Mutations in a minibinder against 14-3-3 protein beta/alpha-B

The target is 14-3-3 protein beta/alpha-B: MDKSELVQKAKLSEQAERYDDMAASMKAVTELGAELSNEERNLLSVAYKNVVGARRSSWRVISSIEQKTEGNDKRQQMAREYREKVETELQDICKDVLDLLDRFLVPNATPPESKVFYLKMKGDYYRYLSEVASGDSKQETVANSQQAYQEAFEISKSEMQPTHPIRLGLALNFSVFYYEILNSPDKACSLAKSAFDEAIAELDTLNEESYKDSTLIMQLLRDNLTLWTSETQGEEADNVEGDN

The starting binder is: REIVFLSDLSDEEAYELFFELLVDAYRRYPRSFNSALSAVYGLDPEDYHRRRFGGRDSFEDFQRRIQERLEQ

Predicted starting complex, target first:
């Protein structure tokens, strides 16, 4: 099946909400070895986001049930085994994406925008692995996620405008990485605030085709910053009697 | 341009604004529910919803409401 047929199959799979088929088609397109067009990149991203997203959502539900069945050995064992099954699927999906990124997508990326997108994607999928990892495996996936995000971040700051939606989206996800994975609210807030303030200072660089996307991401950055500040101040208020 | 920030609104108003912003984004990128922000920018709308609005509804219910709006 040639590239155009694989892309067409991916589009049909998307319309039919068959995201496993969609991902398989776009994986096959990627393995042909040519740099992806923006359309093909978007199809690949959509496919795997849906495939991994379903497992992340299931994993959270089953993990919560497993924790809440403490003291019922049979029900807890069933939840644990099912969580492990979904966890294995999630890990395999992430490894497929990371292999495509390492072998094809990152090395073939020519524009800085594409390289930032793929390095951010690498950070994202290592972050998903980190959400379910433990021990030495977690240390490794966390370090790989941070390294990928950091490299993307450095390129985005030198090659892209502060209002670019990919640069803003990277800052958003990297700040979430600091908050949720590294448990570093100060770094998360600092990164989100810097990205937001730099974009505000250069609002005249907004692209008419993407300004709604850029401003939406800026809103998410500011909302996260406000929420995270309130949560850390809420902890201080809980530890100190009296408010006002 | 006038930007209304989620952080300046009540939780109820922020929820409704976030819903309308996502509906608008999906109209701009109608191929799939996740394509508007995920495909183009690699964002995680489910993660954001869970963190900010997870106490109100599930993301699956939120998605269904968006899809119903898009079909009108």
């Amino acid at each position: 099946m040639d590239k155009s047929e694989l892309v067409q199959k991916a589009k049909l799979s998307e319309q039919a909400e068959r995201y496993d088929d969609m991902a398989a088609s776009m994986k096959a397109v990627t393995e042909l070895g040519a740099e992806l067009s923006n359309e093909e990149r978007n199809l690949l991203s959509v496919a795997y986001k849906n495939v991994v997203g379903a497992r992340r959502s299931s994993w959270r539900v089953i993990s919560s049930i497993e924790q809440k069945t403490e003291g019922n050995d049979k029900r807890q064992q069933m939840a644990r085994e099912y969580r492990e099954k979904v966890e294995t699927e999630l890990q395999d999906i992430c490894k497929d994406v990371l292999d495509l990124l390492d072998r094809f997508l990152v090395p073939n990326a020519t524009p800085p925008e594409s390289k930032v997108f793929y390095l951010k994607m690498k950070g994202d999928y290592y972050r998903y692995l980190s959400e379910v990892a433990s021990g030495d495996s977690k240390q490794e996936t966390v370090a790989n996620s941070q390294q990928a995000y950091q490299e993307a971040f450095e390129i985005s700051k030198s090659e892209m405008q502060p209002t670019h939606p990919i640069r803003l989206g990277l800052a958003l996800n990297f700040s979430v990485f600091y908050y949720e994975i590294l448990n570093s609210p100060d770094k998360a807030c600092s990164l989100a605030k810097s990205a937001f303030d730099e974009a505000i200072a250069e609002l005249d660089t907004l692209n008419e085709e993407s300004y709604k996307d850029s401003t939406l991401i800026m809103q998410l950055l500011r909302d996260n910053l406000t929420l995270w500040t309130s949560e850390t101040q809420g902890e201080e208020a809980d530890n100190v009697e009296g408010d006002n | 341009r006038e930007i209304v920030f989620l952080s300046d609104l009540s939780d109820e108003e922020a929820y409704e604004l976030f819903f309308e912003l996502l509906v608008d984004a999906y109209r701009r990128y109608p191929r799939s529910f996740n394509s508007a922000l995920s495909a183009v920018y690699g964002l995680d709308p489910e993660d954001y919803h869970r963190r900010r609005f997870g106490g109100r509804d599930s993301f699956e219910d939120f998605q269904r409401r968006i899809q119903e709006r898009l079909e009108q």

All structures and binding outcomes here are computed predictions, not measurements.

Calculations indicate that the binder mutations Ser38→Thr, Gly42→Leu and Asp44→His together strongly disfavor complex formation. The mutant has no reliable pose. Before mutation, Ser38 in helix 2 hydrogen-bonds through its backbone to target Ser45. In the next loop, the Gly42 backbone bonds to target Lys120 and Asn173, and Asp44 forms salt bridges with target Lys49 and Arg127. Leucine may crowd this close approach, and histidine removes a well-matched negative charge. The starting design remains the incumbent, the best so far.

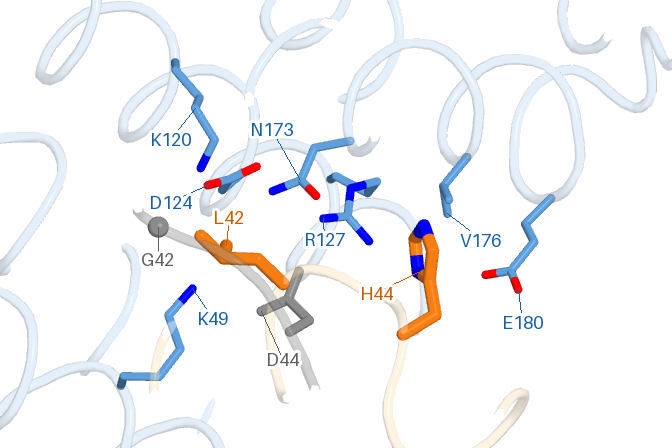
Gly42→Leu and Asp44→His are laid onto the incumbent's pose near target Lys49, Lys120, Arg127 and Asn173, with old side chains gray, new ones orange and target residues blue. Throughout, dashed lines are the polar contacts of just the one model drawn; the description keeps to bonds found in a majority of the models.

If Arg1→Glu, Leu17→Met and Arg50→Lys go ahead, the incumbent is expected to remain the better binder. The terminal Arg1 rests against target Tyr211, whereas glutamate finds no lasting partner and neighboring binder Ile3 loses target Gln219. Position 17 in helix 1 still only grazes Gln219, and Lys50 in helix 3 keeps a positive charge beside target Arg60. The loosened terminus is the likeliest cause.

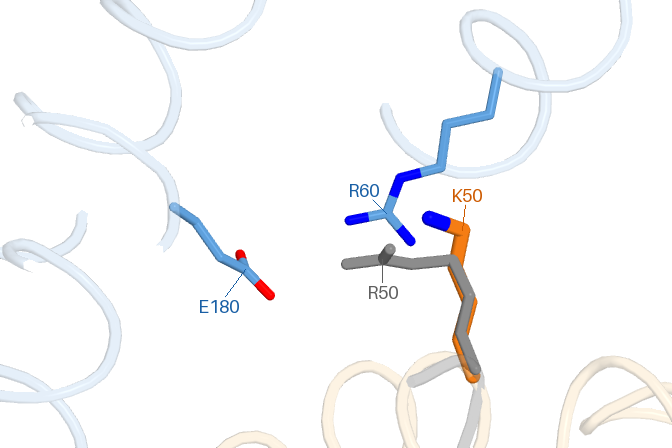
Arg50→Lys is shown with target Arg60 and Glu180.

Phe33→Arg, Asn34→Lys and Ser38→Gln are evaluated together, and the prediction is favorable. In the loop before helix 2, position 33 makes no sustained contact either way, while Lys34 trades a hydrogen bond with target Asn50 for a salt bridge with target Glu17. Gln38 still lies against target Lys49, and binder Asp44 exchanges target Arg127 for Arg56. Better charge pairing may help, though no mutation is isolated. This mutant becomes the incumbent.

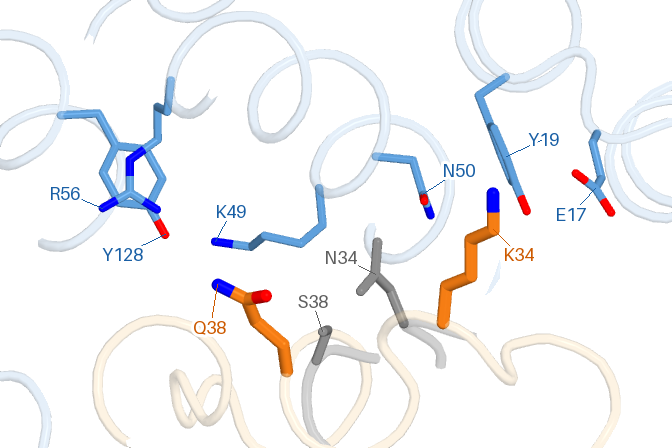
Asn34→Lys and Ser38→Gln are shown with target Glu17, Lys49 and Asn50.

The Tyr29→His, Arg31→Gln and Leu43→Arg mutant looks, in the model, like a large step backward. It cannot be placed with confidence. All three sites are in loops: Tyr29 brushes target Asp213, Arg31 brushes target Glu14 and Glu39, and Leu43 sits against target Ile217. Putting a long, charged arginine on that nonpolar surface is a plausible fault. The incumbent stands.

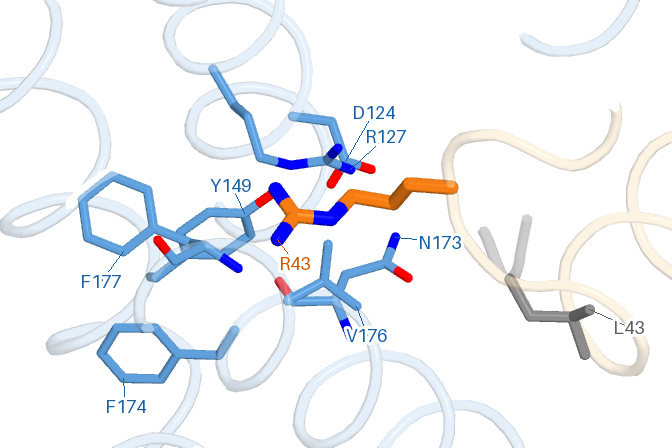
Leu43→Arg is laid onto the incumbent's pose near target Asp124, Arg127, Asn173 and Val176.

The predicted outcome of Leu22→Met with Tyr41→Phe is a less stable complex. Leu22 in helix 1 skims target Leu216, and methionine loses that slight contact. In helix 2, Phe41 stays against target Pro165 and Asp213, but gives up Ile166 and, lacking a hydroxyl, the hydrogen bond to Asp213. These losses may matter in this setting, and the pair is dropped.

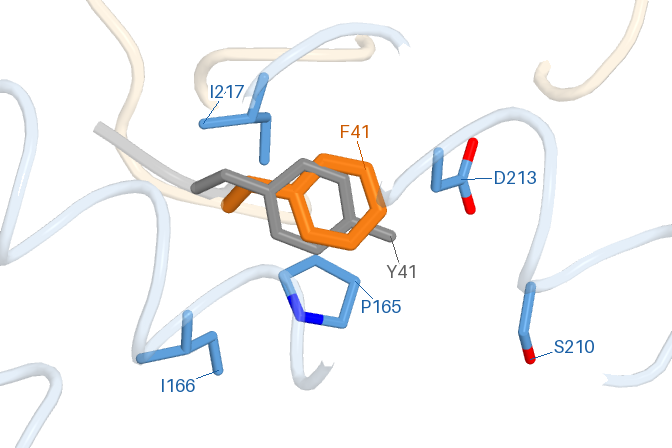
Tyr41→Phe is shown with target Pro165, Ile166 and Asp213.

When Val40→Phe and Tyr41→Phe enter the binder together, predicted affinity falls sharply. No dependable pose emerges. Val40 in helix 2 lies at the edge of target Phe117 and Ile166, so the pair adds bulk there while removing the adjacent hydrogen bond to target Asp213. Without a pose, those effects cannot be separated. The incumbent is retained.

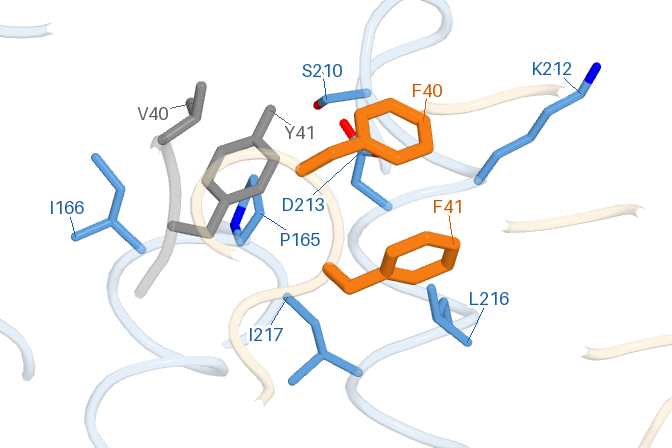
Val40→Phe and Tyr41→Phe are laid onto the incumbent's pose near target Pro165, Ile166 and Asp213.

Calculations indicate that Ser32→Tyr with Val40→Phe favors complex formation. Ser32, in the loop before helix 2, gives up a backbone hydrogen bond to target Glu14 and a contact with Val46. Both new rings settle against target Asn42, and binder Ser35 takes up Val46. Broader packing plausibly outweighs the lost bond, and Phe40 is evidently acceptable in this company. The mutant is the new incumbent.

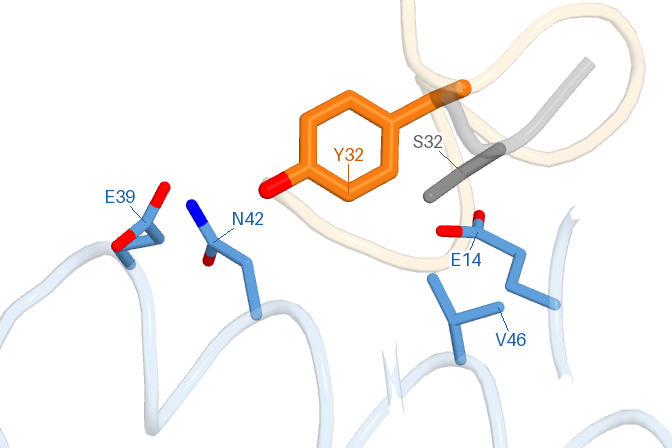
Ser32→Tyr is shown with target Glu14, Asn42 and Val46.

If Lys34→Phe and Tyr41→Phe go ahead, the incumbent is expected to be outperformed. Lys34 by now only brushes target Glu17 and Tyr19, and Phe34 has no regular partner. Phe41 keeps its place on target Pro165 and Asp213 but loses the tyrosine's hydrogen bonds. The contacts do not explain the gain. Since Tyr41→Phe also appears in two poorer mutants, its effect seems to depend on the surrounding sequence. Both mutations are carried forward.

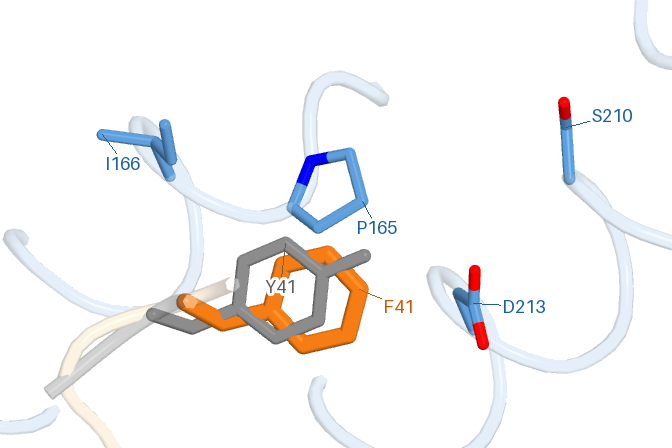
Tyr41→Phe is shown with target Pro165, Ile166 and Asp213.

Ala36→Ser and Phe41→Leu, both in helix 2, are evaluated together, and the prediction is roughly neutral. Position 36 stays clear of the target, and Leu41 covers target Pro165 and Asp213 as the ring does. Binder Leu43 shifts from target Ile217 to Leu216 and Leu220. An aliphatic side chain appears adequate at position 41, but the incumbent stays.

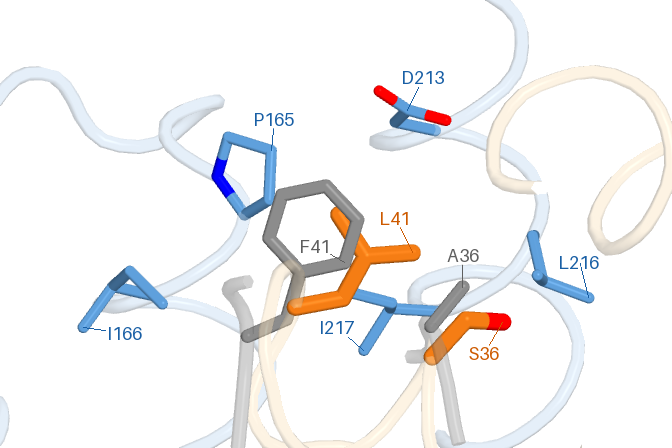
Ala36→Ser and Phe41→Leu are shown with target Pro165, Asp213 and Ile217.

The Leu43→Ile and Ile66→Leu mutant looks, in the model, like an even exchange. Ile43 keeps the loop's contacts with target Gly169 and Ile217 and adds Leu172, while position 66 in helix 4 is away from the interface. This nonpolar patch seems to accept either isomer. Neither mutation is adopted.

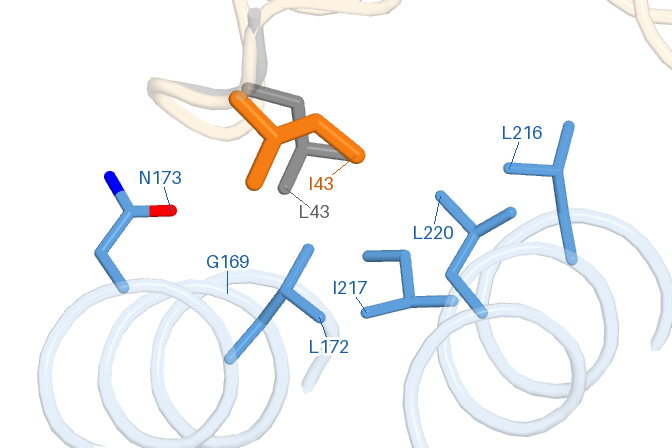
Leu43→Ile is shown with target Gly169, Leu172 and Ile217.

The predicted outcome of Leu17→Tyr, Phe41→Asn and Arg50→His is a destabilized complex. Tyr17 remains marginal to target Gln219. His50 still touches target Arg60 without the like-charge pairing, which ought to help. Asn41, however, keeps target Pro165 and loses Asp213. A small polar amide probably covers this site less well than phenylalanine or leucine, and the incumbent is kept.

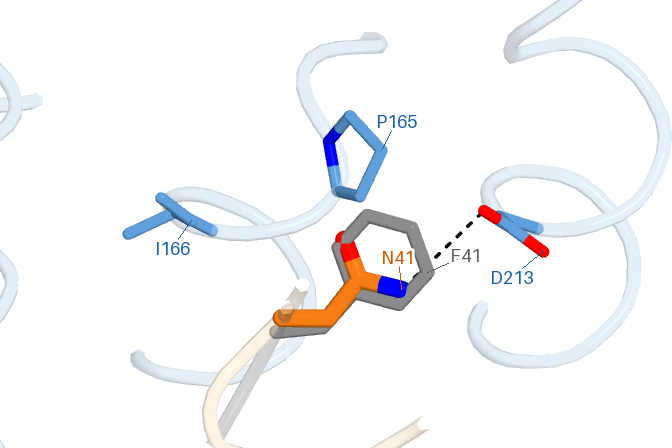
Phe41→Asn is shown with target Pro165, Ile166 and Asp213.

When Ser10→Asp and Leu22→Met enter the binder, predicted affinity roughly holds. Loop position 10 stays out of contact, while Met22 now reaches target Leu216, which Leu22 does not. Small gains and losses elsewhere may cancel, and methionine is evidently not harmful in every setting. The incumbent is unchanged.

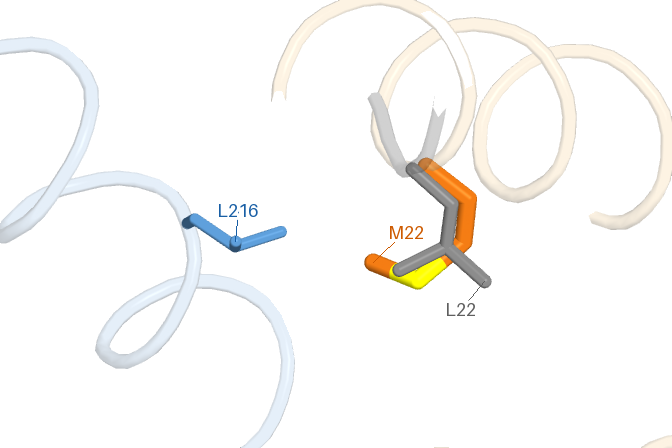
Leu22→Met is shown with target Leu216.

Calculations indicate that Arg31→Met with Gln38→Leu strongly disfavors complex formation. In the incumbent, Arg31 forms a salt bridge with target Glu39 despite the nearby Lys11, and Gln38 hydrogen-bonds to target Ser45 and lies along Lys49. Neither replacement holds a contact, and the pose shifts, loosening the binder's N-terminal segment too. Nonpolar side chains seem ill suited to these polar partners, so both are discarded.

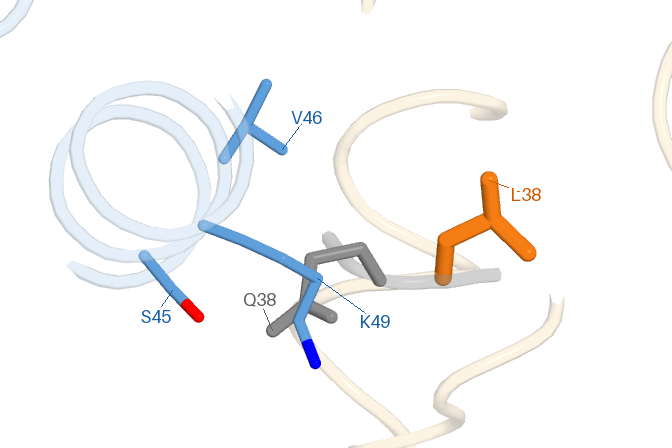
Gln38→Leu is shown with target Ser45, Val46 and Lys49.

If Tyr32→Met and Arg51→Lys go ahead, the incumbent is expected to remain by far the better binder. The mutant yields no trustworthy pose. Tyr32 covers target Asn42, and Arg51 in helix 3 lies on target Val176 while pairing with Glu180. Lysine preserves the charge, so the loss of a flat ring, of arginine's reach and hydrogen-bonding geometry, or of both may be responsible.

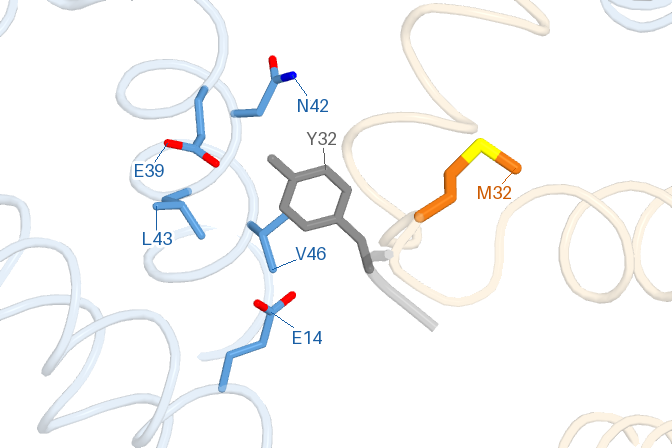
Tyr32→Met is laid onto the incumbent's pose near target Glu39, Asn42 and Val46.

Ile3→Val and Phe5→Met are evaluated together, and the prediction is strongly unfavorable. Both lie in the N-terminal loop. Valine keeps target Thr215 and Gln219 but no longer reaches Tyr211, and methionine keeps target Phe196 but loses Gln219 and Arg222. Both replacements are hydrophobic, which suggests that size and shape matter here as well. The incumbent stands.

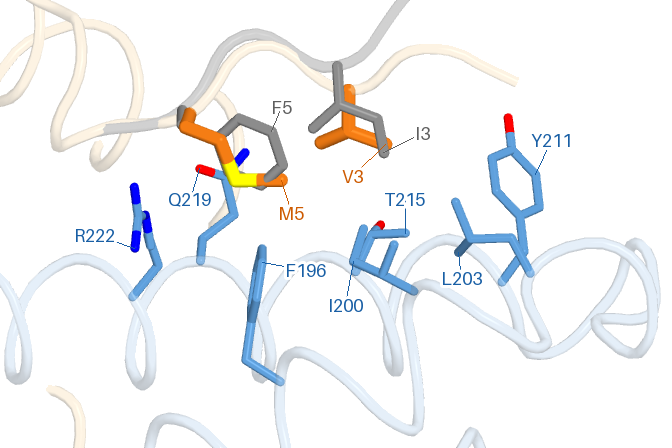
Ile3→Val and Phe5→Met are shown with target Phe196, Tyr211, Gln219 and Arg222.

The Gln38→Glu and Ala39→Gly mutant looks, in the model, like a step backward. Glu38 stays against target Lys49 but forms no salt bridge and loses the hydrogen bonding to Ser45. Gly39 only grazes target Asn42, where alanine makes firm contact, and glycine may also weaken helix 2. Neither mutation is kept.

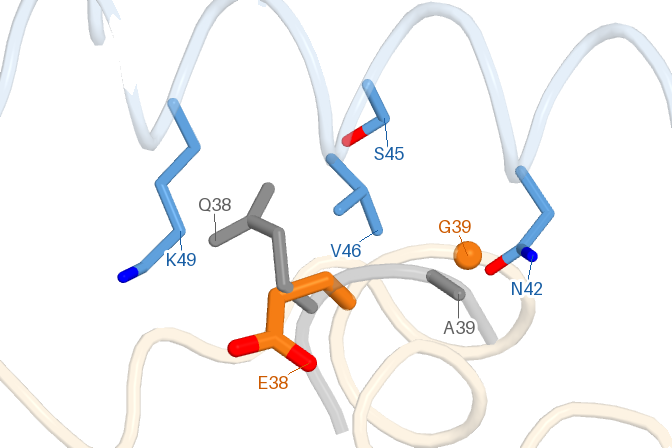
Gln38→Glu and Ala39→Gly are shown with target Asn42, Ser45 and Lys49.

The predicted outcome of Leu6→His with Arg52→Ser is a greatly destabilized complex. The model finds no credible pose. Leu6 in the N-terminal loop rests on target Gln219 and Asp223, and Arg52 in helix 3 forms a salt bridge with that same aspartate. The pair probably undermines this site from both sides, and the incumbent remains.

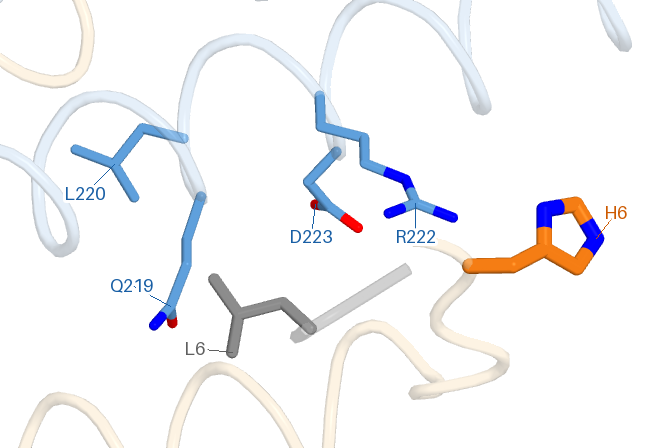
Leu6→His is laid onto the incumbent's pose near target Gln219, Arg222 and Asp223.

When Ile3→Ala and Ala25→Ile enter the binder, predicted affinity falls steeply. The pose is uncertain. Alanine is probably too short to span target Tyr211, Thr215 and Gln219 as Ile3 does, while isoleucine may crowd helix 1 where Ala25 just meets target Leu216. Both are set aside.

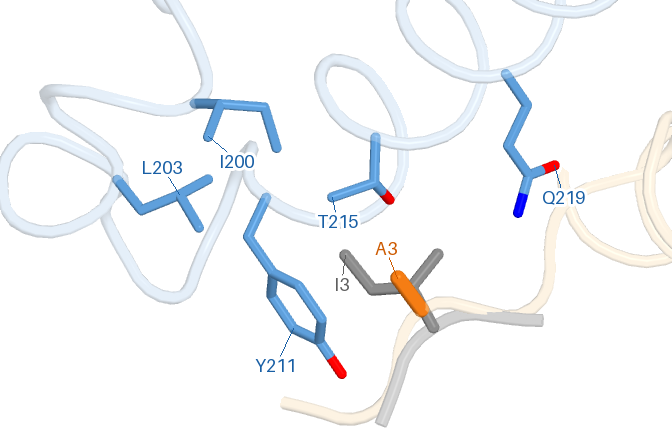
Ile3→Ala is laid onto the incumbent's pose near target Tyr211, Thr215 and Gln219.

The best design overall carries Ser32→Tyr, Phe33→Arg, Asn34→Phe, Ser38→Gln, Val40→Phe and Tyr41→Phe. It is predicted to bind far better than the start, with a confidently modelled interface in which binder Arg33 now pairs with target Glu17.

Its sequence is: REIVFLSDLSDEEAYELFFELLVDAYRRYPRYRFSALQAFFGLDPEDYHRRRFGGRDSFEDFQRRIQERLEQ

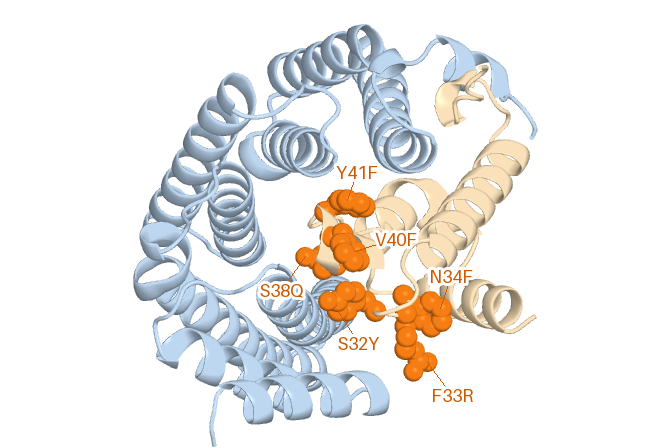
The final complex is shown with the target pale blue, the binder pale orange and the side chains that differ from the start as orange spheres.

The predictions favor full-sized hydrophobic residues at binder positions 3, 5 and 6, along the target surface of Phe196, Tyr211 and Gln219. They favor a ring at 32 and alanine at 39 against target Asn42, and glutamine at 38 for target Ser45. Phenylalanine or leucine suits position 41 on target Pro165, followed by glycine at 42 and leucine or isoleucine at 43 on target Ile217. The best design also matches charges, with binder Arg31, Arg51 and Arg52 meeting target Glu39, Glu180 and Asp223, and binder Asp44 meeting target Lys49 and Arg56.

The changes to avoid appear to be shrinking the N-terminal hydrophobic residues, adding bulk at 42 or charge at 43, and removing those polar partners. Since every mutant combines mutations, each preference is an inference, and one that may shift with the neighboring sequence.